# Reading an antibody interface on a thioredoxin family protein

Let's begin with our starting design, an antibody Fv, and how it sits on a thioredoxin family protein from Anaerofustis. Every structure and outcome here is computed, with no binding measured at the bench.

The target: MKEDLNIIILTTNWCPHCRKMERVLDNLGVKYKNYDIYKNSEITNKYPLLKLPTTYFLKGEEVVFLIKGTKEEKEVKSLIDKYFV

The starting design: VH: DVQLQESGPSLVKPSQTLSLTCSVTGDSKSGSKISWIRKFPGNRLEYMGYVVPPGITEYNPSLKSRISITRDTSKNQYYLDLNSVTTEDTATYYCANYNKGYWGQGTLVTVSA VL: DIVLTQSPATLSVTPGNSVSLSCRASQSIYILLHWYQQKSHESPRLLIKYLSLRQSGIPSRFRGRGRGTRFRLSINSVETEDFGMYFCQQVLDTPYTFGGGTKLEIK

Numbering runs sequentially along each chain. I label antibody residues heavy or light; unlabeled residues belong to the target.

Light Tyr30 and light Ile31 rest against the target's Trp14, while light Tyr50 and light Leu53 meet Tyr38 and its surroundings. Light Lys49 and heavy Asn99 hydrogen-bond to the helix spanning Thr44 to Lys46. Heavy Lys33 and heavy Tyr98 cover Pro48 in the following loop. On a target strand, heavy Ile56 touches Leu66, and Lys68 takes a hydrogen bond from heavy Tyr50 and a salt bridge from heavy Glu58.

We compare each variant with the parent sequence, meaning the best design so far.

## 1. Light Tyr30→Ile

With light Tyr30→Ile in place, the binder is predicted to outperform the parent sequence. The CDR-L1 tyrosine lies against Trp14, whereas isoleucine only grazes Trp14 and Leu52. Elsewhere, heavy Asn99 gains a hydrogen bond to the Thr44 backbone, but light Tyr50 and heavy Tyr98 lose contacts. None of this clearly explains the gain. We carry the mutation forward.

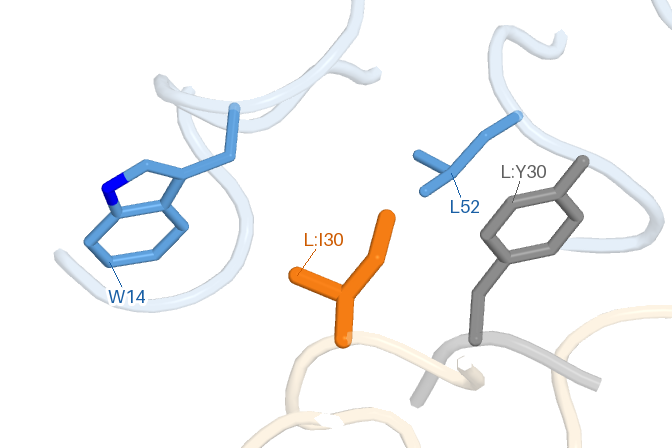
Light Tyr30→Ile beside Trp14 and Leu52, with the old side chain gray, the new one orange and target residues blue. Each close-up shows one of several predicted models, with close polar atoms joined by dashes; the text follows the consensus of the predictions, so the two can differ.

## 2. Heavy Gly31→Leu, heavy Tyr50→Thr and light Ser52→Asn

Modeling suggests that, with heavy Gly31→Leu, heavy Tyr50→Thr and light Ser52→Asn, the binder loses much of its affinity. Heavy position 31 makes no lasting contact either way. Threonine in CDR-H2 gives up the tyrosine's contacts with Leu50 and Lys68, while the asparagine in CDR-L2 keeps a hydrogen bond to Tyr38 and adds packing. With three changes, we cannot assign the blame. The parent stays.

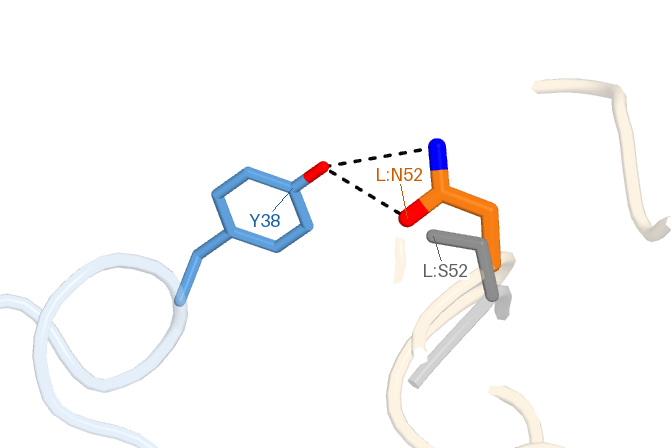
Light Ser52→Asn beside the target's Tyr38.

## 3. Heavy Gly31→Val, heavy Glu58→Asn and light Asp93→Glu

Relative to the parent sequence, heavy Gly31→Val, heavy Glu58→Asn and light Asp93→Glu make a far poorer predicted binder. The model cannot place this variant reliably, so I have no new contacts to describe. In the parent, light Asp93 brushes Lys51 and heavy Glu58 pairs with Lys68. Neutral asparagine cannot form that salt bridge, a plausible cost, though the other mutations may contribute. We keep the parent.

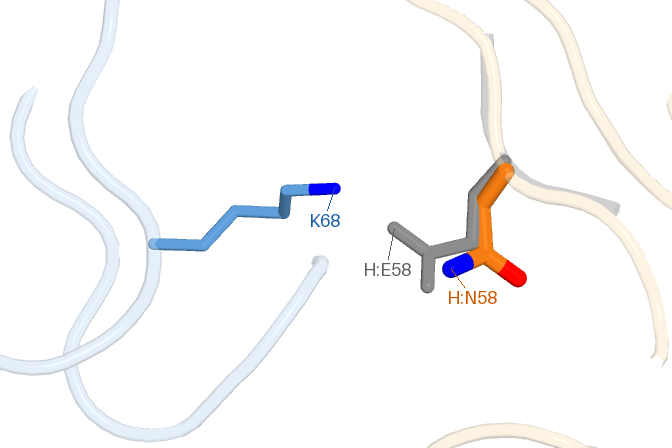
Heavy Glu58→Asn with the target's Lys68.

## 4. Heavy Lys33→Ile

Predicted binding after heavy Lys33→Ile remains comparable. Both side chains lie against Pro48 and Leu50, suggesting that this CDR-H1 lysine contributes through its hydrocarbon stem more than its charge. Nearby, heavy Tyr98 gains packing while heavy Val52 and heavy Ile56 lose some. The lysine stays.

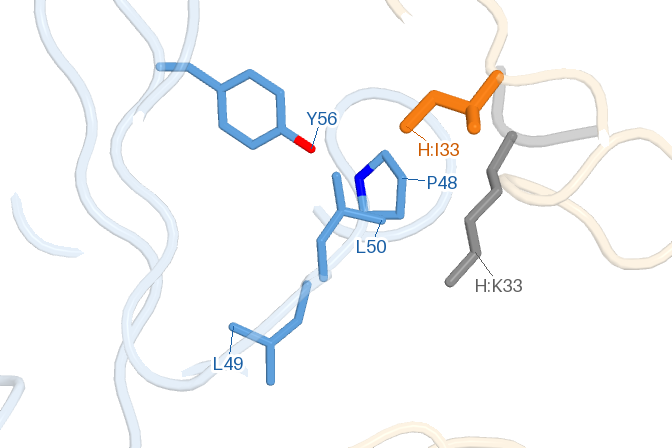
Heavy Lys33→Ile near the target's Pro48, Leu49 and Leu50.

## 5. Heavy Ser30→Pro

The modeled interaction of the heavy Ser30→Pro variant loses strength against the parent sequence. The CDR-H1 serine has no consistent contact, and proline reaches Lys46 and Glu61. However, heavy Val52 leaves Leu50, and heavy Asn99 trades the Thr44 backbone for that of Lys46. The contacts offer no clear reason for the decline, and we retain serine.

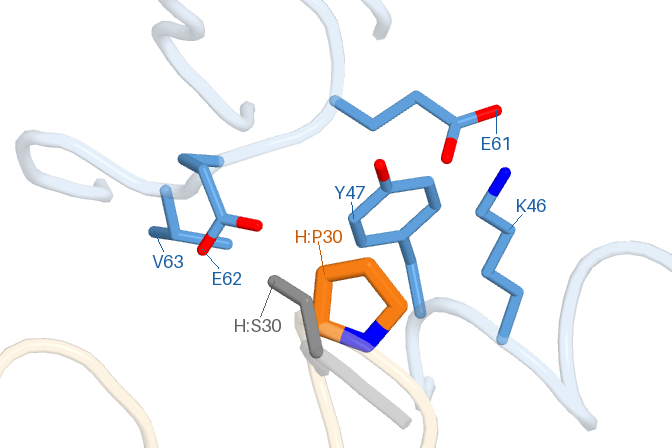
Heavy Ser30→Pro near the target's Lys46, Glu61 and Glu62.

## 6. Light Ile30→His, light Ile31→Lys and light Tyr96→Arg

My expectation from the model is that light Ile30→His, light Ile31→Lys and light Tyr96→Arg together strengthen binding. Histidine settles against Trp14, which its predecessor only skims. Lysine also meets Trp14, where the isoleucine it replaces touches Tyr38. In CDR-L3, arginine preserves the tyrosine's hydrogen bond to the Leu50 backbone.

A tryptophan's broad face suits both a neighboring ring and a long, positively charged side chain, so better coverage of Trp14 may help. Still, the credit belongs to the group, and all three enter the parent.

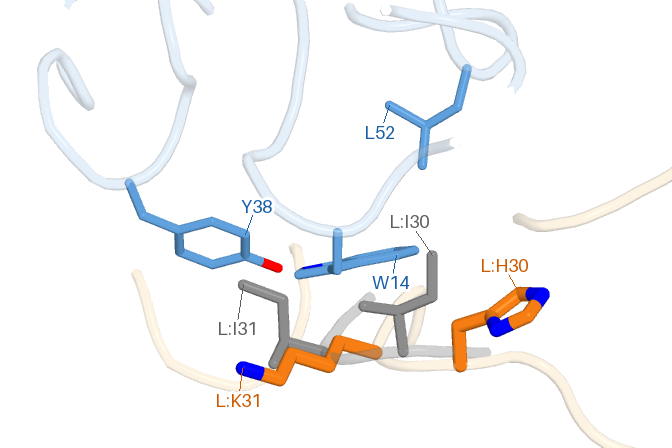
Light Ile30→His and light Ile31→Lys around the target's Trp14, Tyr38 and Leu52.

## 7. Heavy Tyr50→Gly

With heavy Tyr50→Gly in place, the binder is computed to outperform the parent sequence. Glycine surrenders both the packing against Leu50 and the hydrogen bond to Lys68. Yet heavy Pro54 now reaches Val64, heavy Asn99 regains Pro48, and heavy Lys100 regains Asn45.

Perhaps removing the ring lets the loops settle closer. Threonine here belongs to a much weaker predicted binder in variant 2, but with other mutations alongside, so we cannot say that any small residue would do. Glycine goes forward.

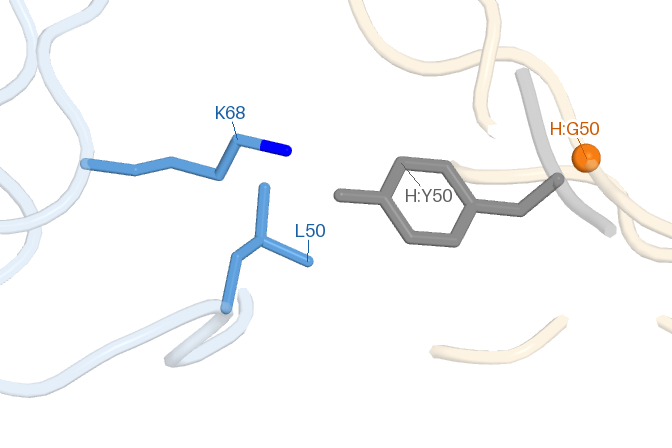
Heavy Tyr50→Gly with the target's Leu50 and Lys68.

## 8. Heavy Gly50→Tyr, heavy Pro53→Val and heavy Tyr98→Met

Modeling suggests a large loss of affinity upon heavy Gly50→Tyr, heavy Pro53→Val and heavy Tyr98→Met. The restored tyrosine touches Leu50 again, and heavy Pro54 loses Val64, mirroring what we just saw. Valine has only a faint hold on the proline's partner, Val63, and methionine lets go of Pro48. The cost may be shared among them. The parent stands.

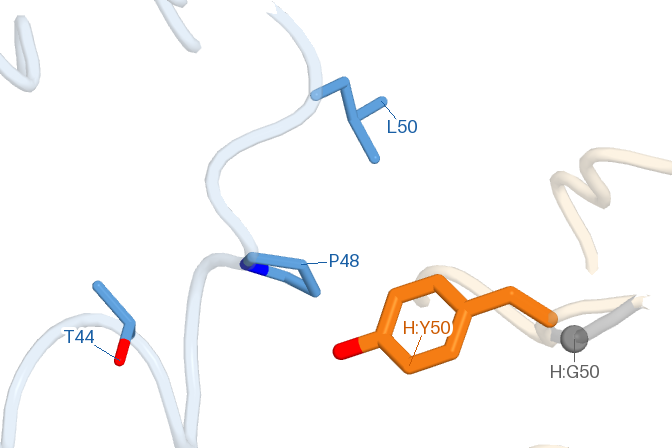
Heavy Gly50→Tyr near the target's Thr44, Pro48 and Leu50, with the old binder overlaid on the new pose.

## 9. Heavy Pro54→Leu

Relative to the parent sequence, heavy Pro54→Leu gives a much poorer predicted binder. The CDR-H2 proline touches Val64 and Phe65, and leucine extends that to Val63 and Leu66. But hydrogen bonds to the target backbone disappear elsewhere: heavy Ser30 to Glu61, heavy Asn99 to Lys46, and light Lys49 to Thr44. I infer that proline's compact, rigid ring seats the loop in a way that extra hydrophobic contact cannot replace. We keep it.

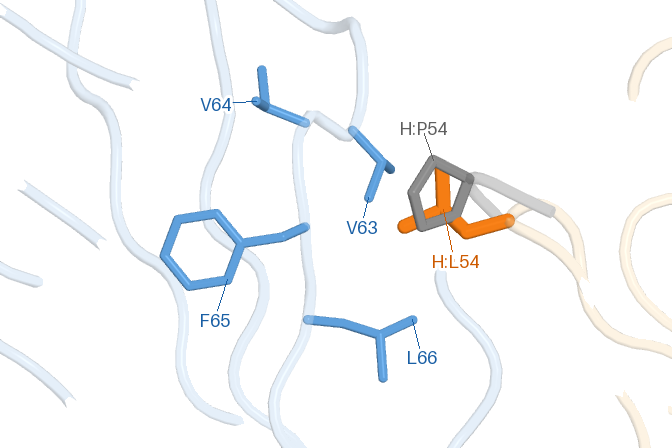
Heavy Pro54→Leu along the target's Val63, Val64, Phe65 and Leu66.

## 10. Heavy Gly31→Tyr, heavy Asn99→Tyr and light Lys49→Arg

Computed binding after heavy Gly31→Tyr, heavy Asn99→Tyr and light Lys49→Arg deteriorates sharply. The tyrosine at heavy 31 loses glycine's faint contacts around Lys46. The one at heavy 99 still touches Asn45, but drops Pro48 and the hydrogen bonds to the Asn45 and Lys46 backbone. The framework arginine bonds to Thr44 and the Ser41 backbone, abandoning Asn45. Disrupted hydrogen bonding along this helix is a likely cause, though no mutation is isolated. The parent is unchanged.

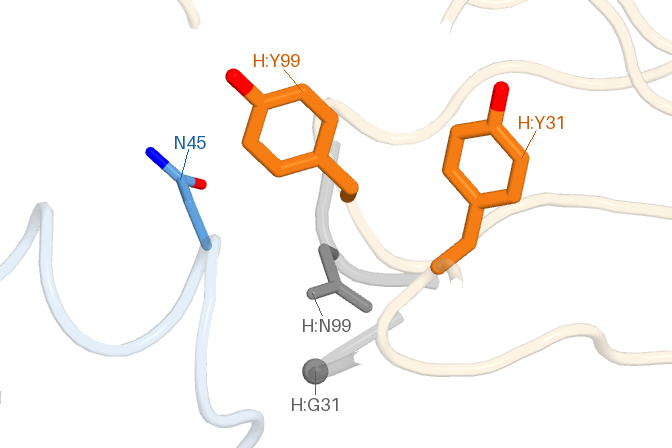
Heavy Gly31→Tyr and heavy Asn99→Tyr with the target's Asn45, the old binder overlaid on the new pose.

## 11. Heavy Gly31→Ala

The modeled interaction of the heavy Gly31→Ala variant keeps about the strength of the parent sequence. Where glycine only skims the surface, alanine touches Tyr47 and makes a backbone-to-backbone hydrogen bond with Lys46. Meanwhile, heavy Asn99 loses its own bond to Lys46, so the changes may cancel. A methyl group evidently fits, but glycine remains.

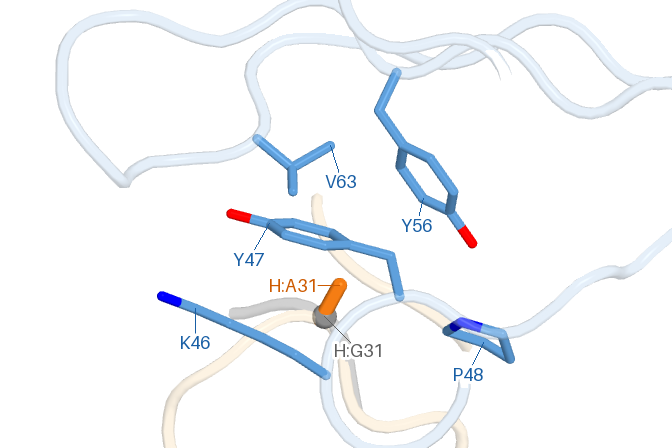
Heavy Gly31→Ala near the target's Lys46, Tyr47, Pro48 and Val63.

## 12. Heavy Ser30→Pro, heavy Ser32→Thr and light Leu53→Ile

I expect from the modeling that heavy Ser30→Pro, heavy Ser32→Thr and light Leu53→Ile strengthen binding. Proline exchanges serine's hydrogen bond to the Glu61 backbone for packing against Lys46, Glu61 and Glu62. Threonine still just brushes Lys46, and isoleucine retains Tyr38 and Ser41. Heavy Gly31 gains a backbone hydrogen bond with Lys46, and light Asp93 closes on Lys51.

Remember that this proline alone lowers predicted binding in variant 5. Its companions or the altered parent may account for the difference. We adopt all three.

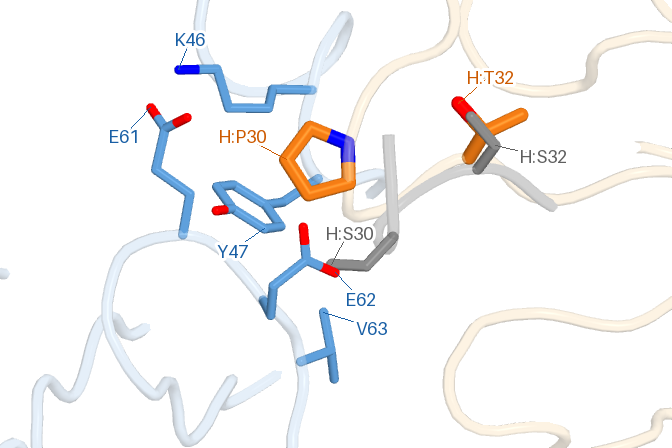
Heavy Ser30→Pro and heavy Ser32→Thr near the target's Lys46, Glu61 and Glu62.

## 13. Heavy Asn99→Ile

With heavy Asn99→Ile in place, the binder is predicted to fall far below the parent sequence. Isoleucine keeps the packing against Asn45 and Pro48, but has no amide to hydrogen-bond with the backbone of Asn45 and Lys46. Tyrosine loses those same bonds in variant 10, so they probably anchor CDR-H3. Asparagine stays.

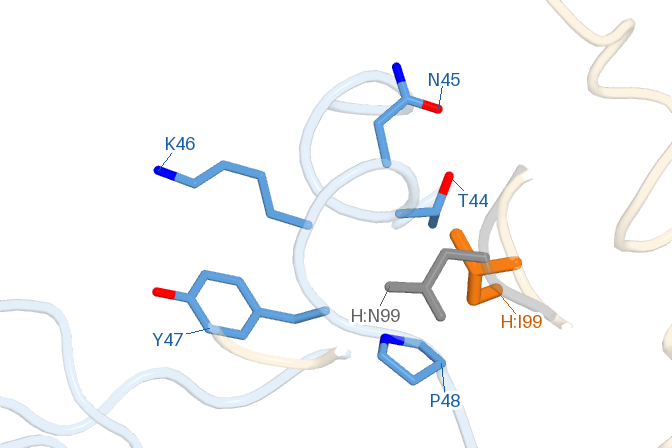
Heavy Asn99→Ile beside the target's Asn45, Lys46 and Pro48.

## 14. Heavy Lys29→Thr

Modeling suggests that, upon heavy Lys29→Thr, the binder roughly retains its affinity. Both residues rest against Lys46, and nothing else changes. Neither length nor positive charge seems essential at this CDR-H1 position. We stay with the parent.

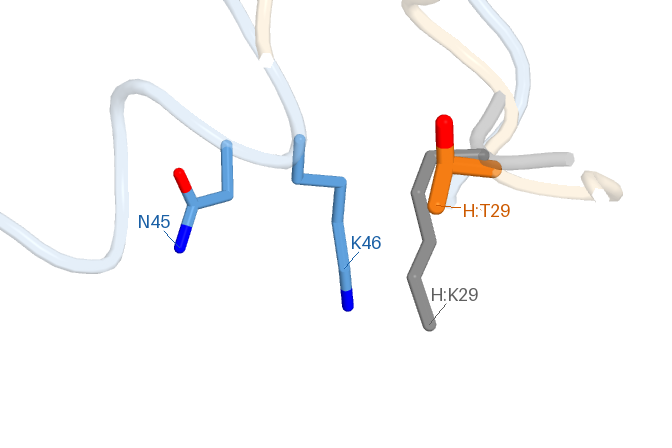
Heavy Lys29→Thr near the target's Asn45 and Lys46.

## 15. Heavy Lys33→Arg, light Lys49→Asn and light Ile53→Pro

Relative to the parent sequence, heavy Lys33→Arg, light Lys49→Asn and light Ile53→Pro yield a far weaker predicted binder. Arginine, like the lysine before it, only grazes the loop around Leu50. The shorter asparagine loses the hydrogen bonds to Thr44 and Asn45, and proline leaves Tyr38 and Ser41. The whole pose shifts, and heavy Lys29 and heavy Pro30 lose Lys46. I suspect the weakened light-chain grip, but cannot separate the three. None is kept.

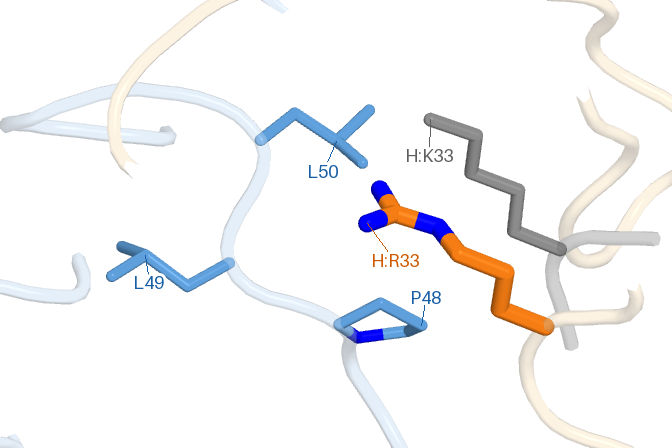
Heavy Lys33→Arg near the target's Pro48, Leu49 and Leu50.

## 16. Heavy Tyr98→Met

Predicted binding after heavy Tyr98→Met deteriorates. The CDR-H3 tyrosine lies against Pro48, while methionine finds no stable partner, just as in variant 8. Light Asp93 also loses its packing against Lys51. Aromatic rings stack well on proline, and a flexible methionine seems a poor substitute. Tyrosine stays.

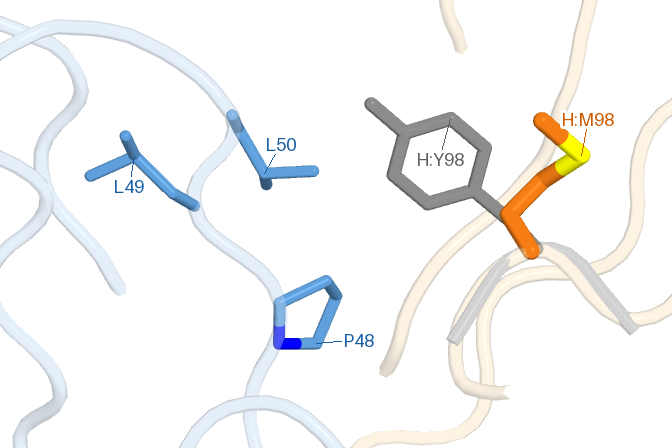
Heavy Tyr98→Met near the target's Pro48, Leu49 and Leu50.

## What this target wants

The best design is variant 12, with a confidently modeled interface and far better predicted binding than the start. It differs from the start by heavy Ser30→Pro, Ser32→Thr and Tyr50→Gly, and light Tyr30→His, Ile31→Lys, Leu53→Ile and Tyr96→Arg.

Its sequence: VH: DVQLQESGPSLVKPSQTLSLTCSVTGDSKPGTKISWIRKFPGNRLEYMGGVVPPGITEYNPSLKSRISITRDTSKNQYYLDLNSVTTEDTATYYCANYNKGYWGQGTLVTVSA VL: DIVLTQSPATLSVTPGNSVSLSCRASQSIHKLLHWYQQKSHESPRLLIKYLSIRQSGIPSRFRGRGRGTRFRLSINSVETEDFGMYFCQQVLDTPRTFGGGTKLEIK

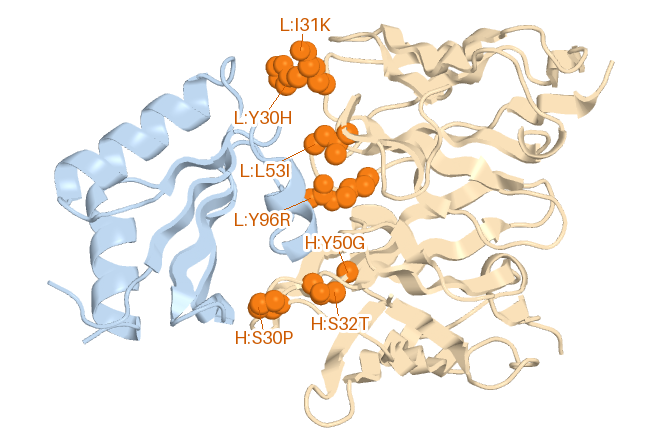
The final complex, with the target pale blue, the binder pale orange and side chains that differ from the start as orange spheres.

The predictions favor a small polar amide at heavy 99 to bond with the Asn45 and Lys46 backbone, and an aromatic ring at heavy 98 against Pro48. In CDR-H2, they favor glycine over tyrosine at heavy 50, and compact proline at heavy 54 against the Val64 strand. Heavy 29 tolerates threonine, and heavy 33 isoleucine.

Other preferences rest on grouped mutations and are less certain. They include histidine and lysine at light 30 and 31 over Trp14, and lysine at light 49 reaching Thr44 and Asn45. Branched hydrophobic side chains at light 53 suit Tyr38, and acidic heavy Glu58 and light Asp93 pair with Lys68 and Lys51.

The predictions argue against a hydrophobic replacement at heavy 99, leucine at heavy 54 and, more tentatively, anything larger than alanine at heavy 31. Above all, they favor preserving the hydrogen bonds along the target helix over simply adding contact.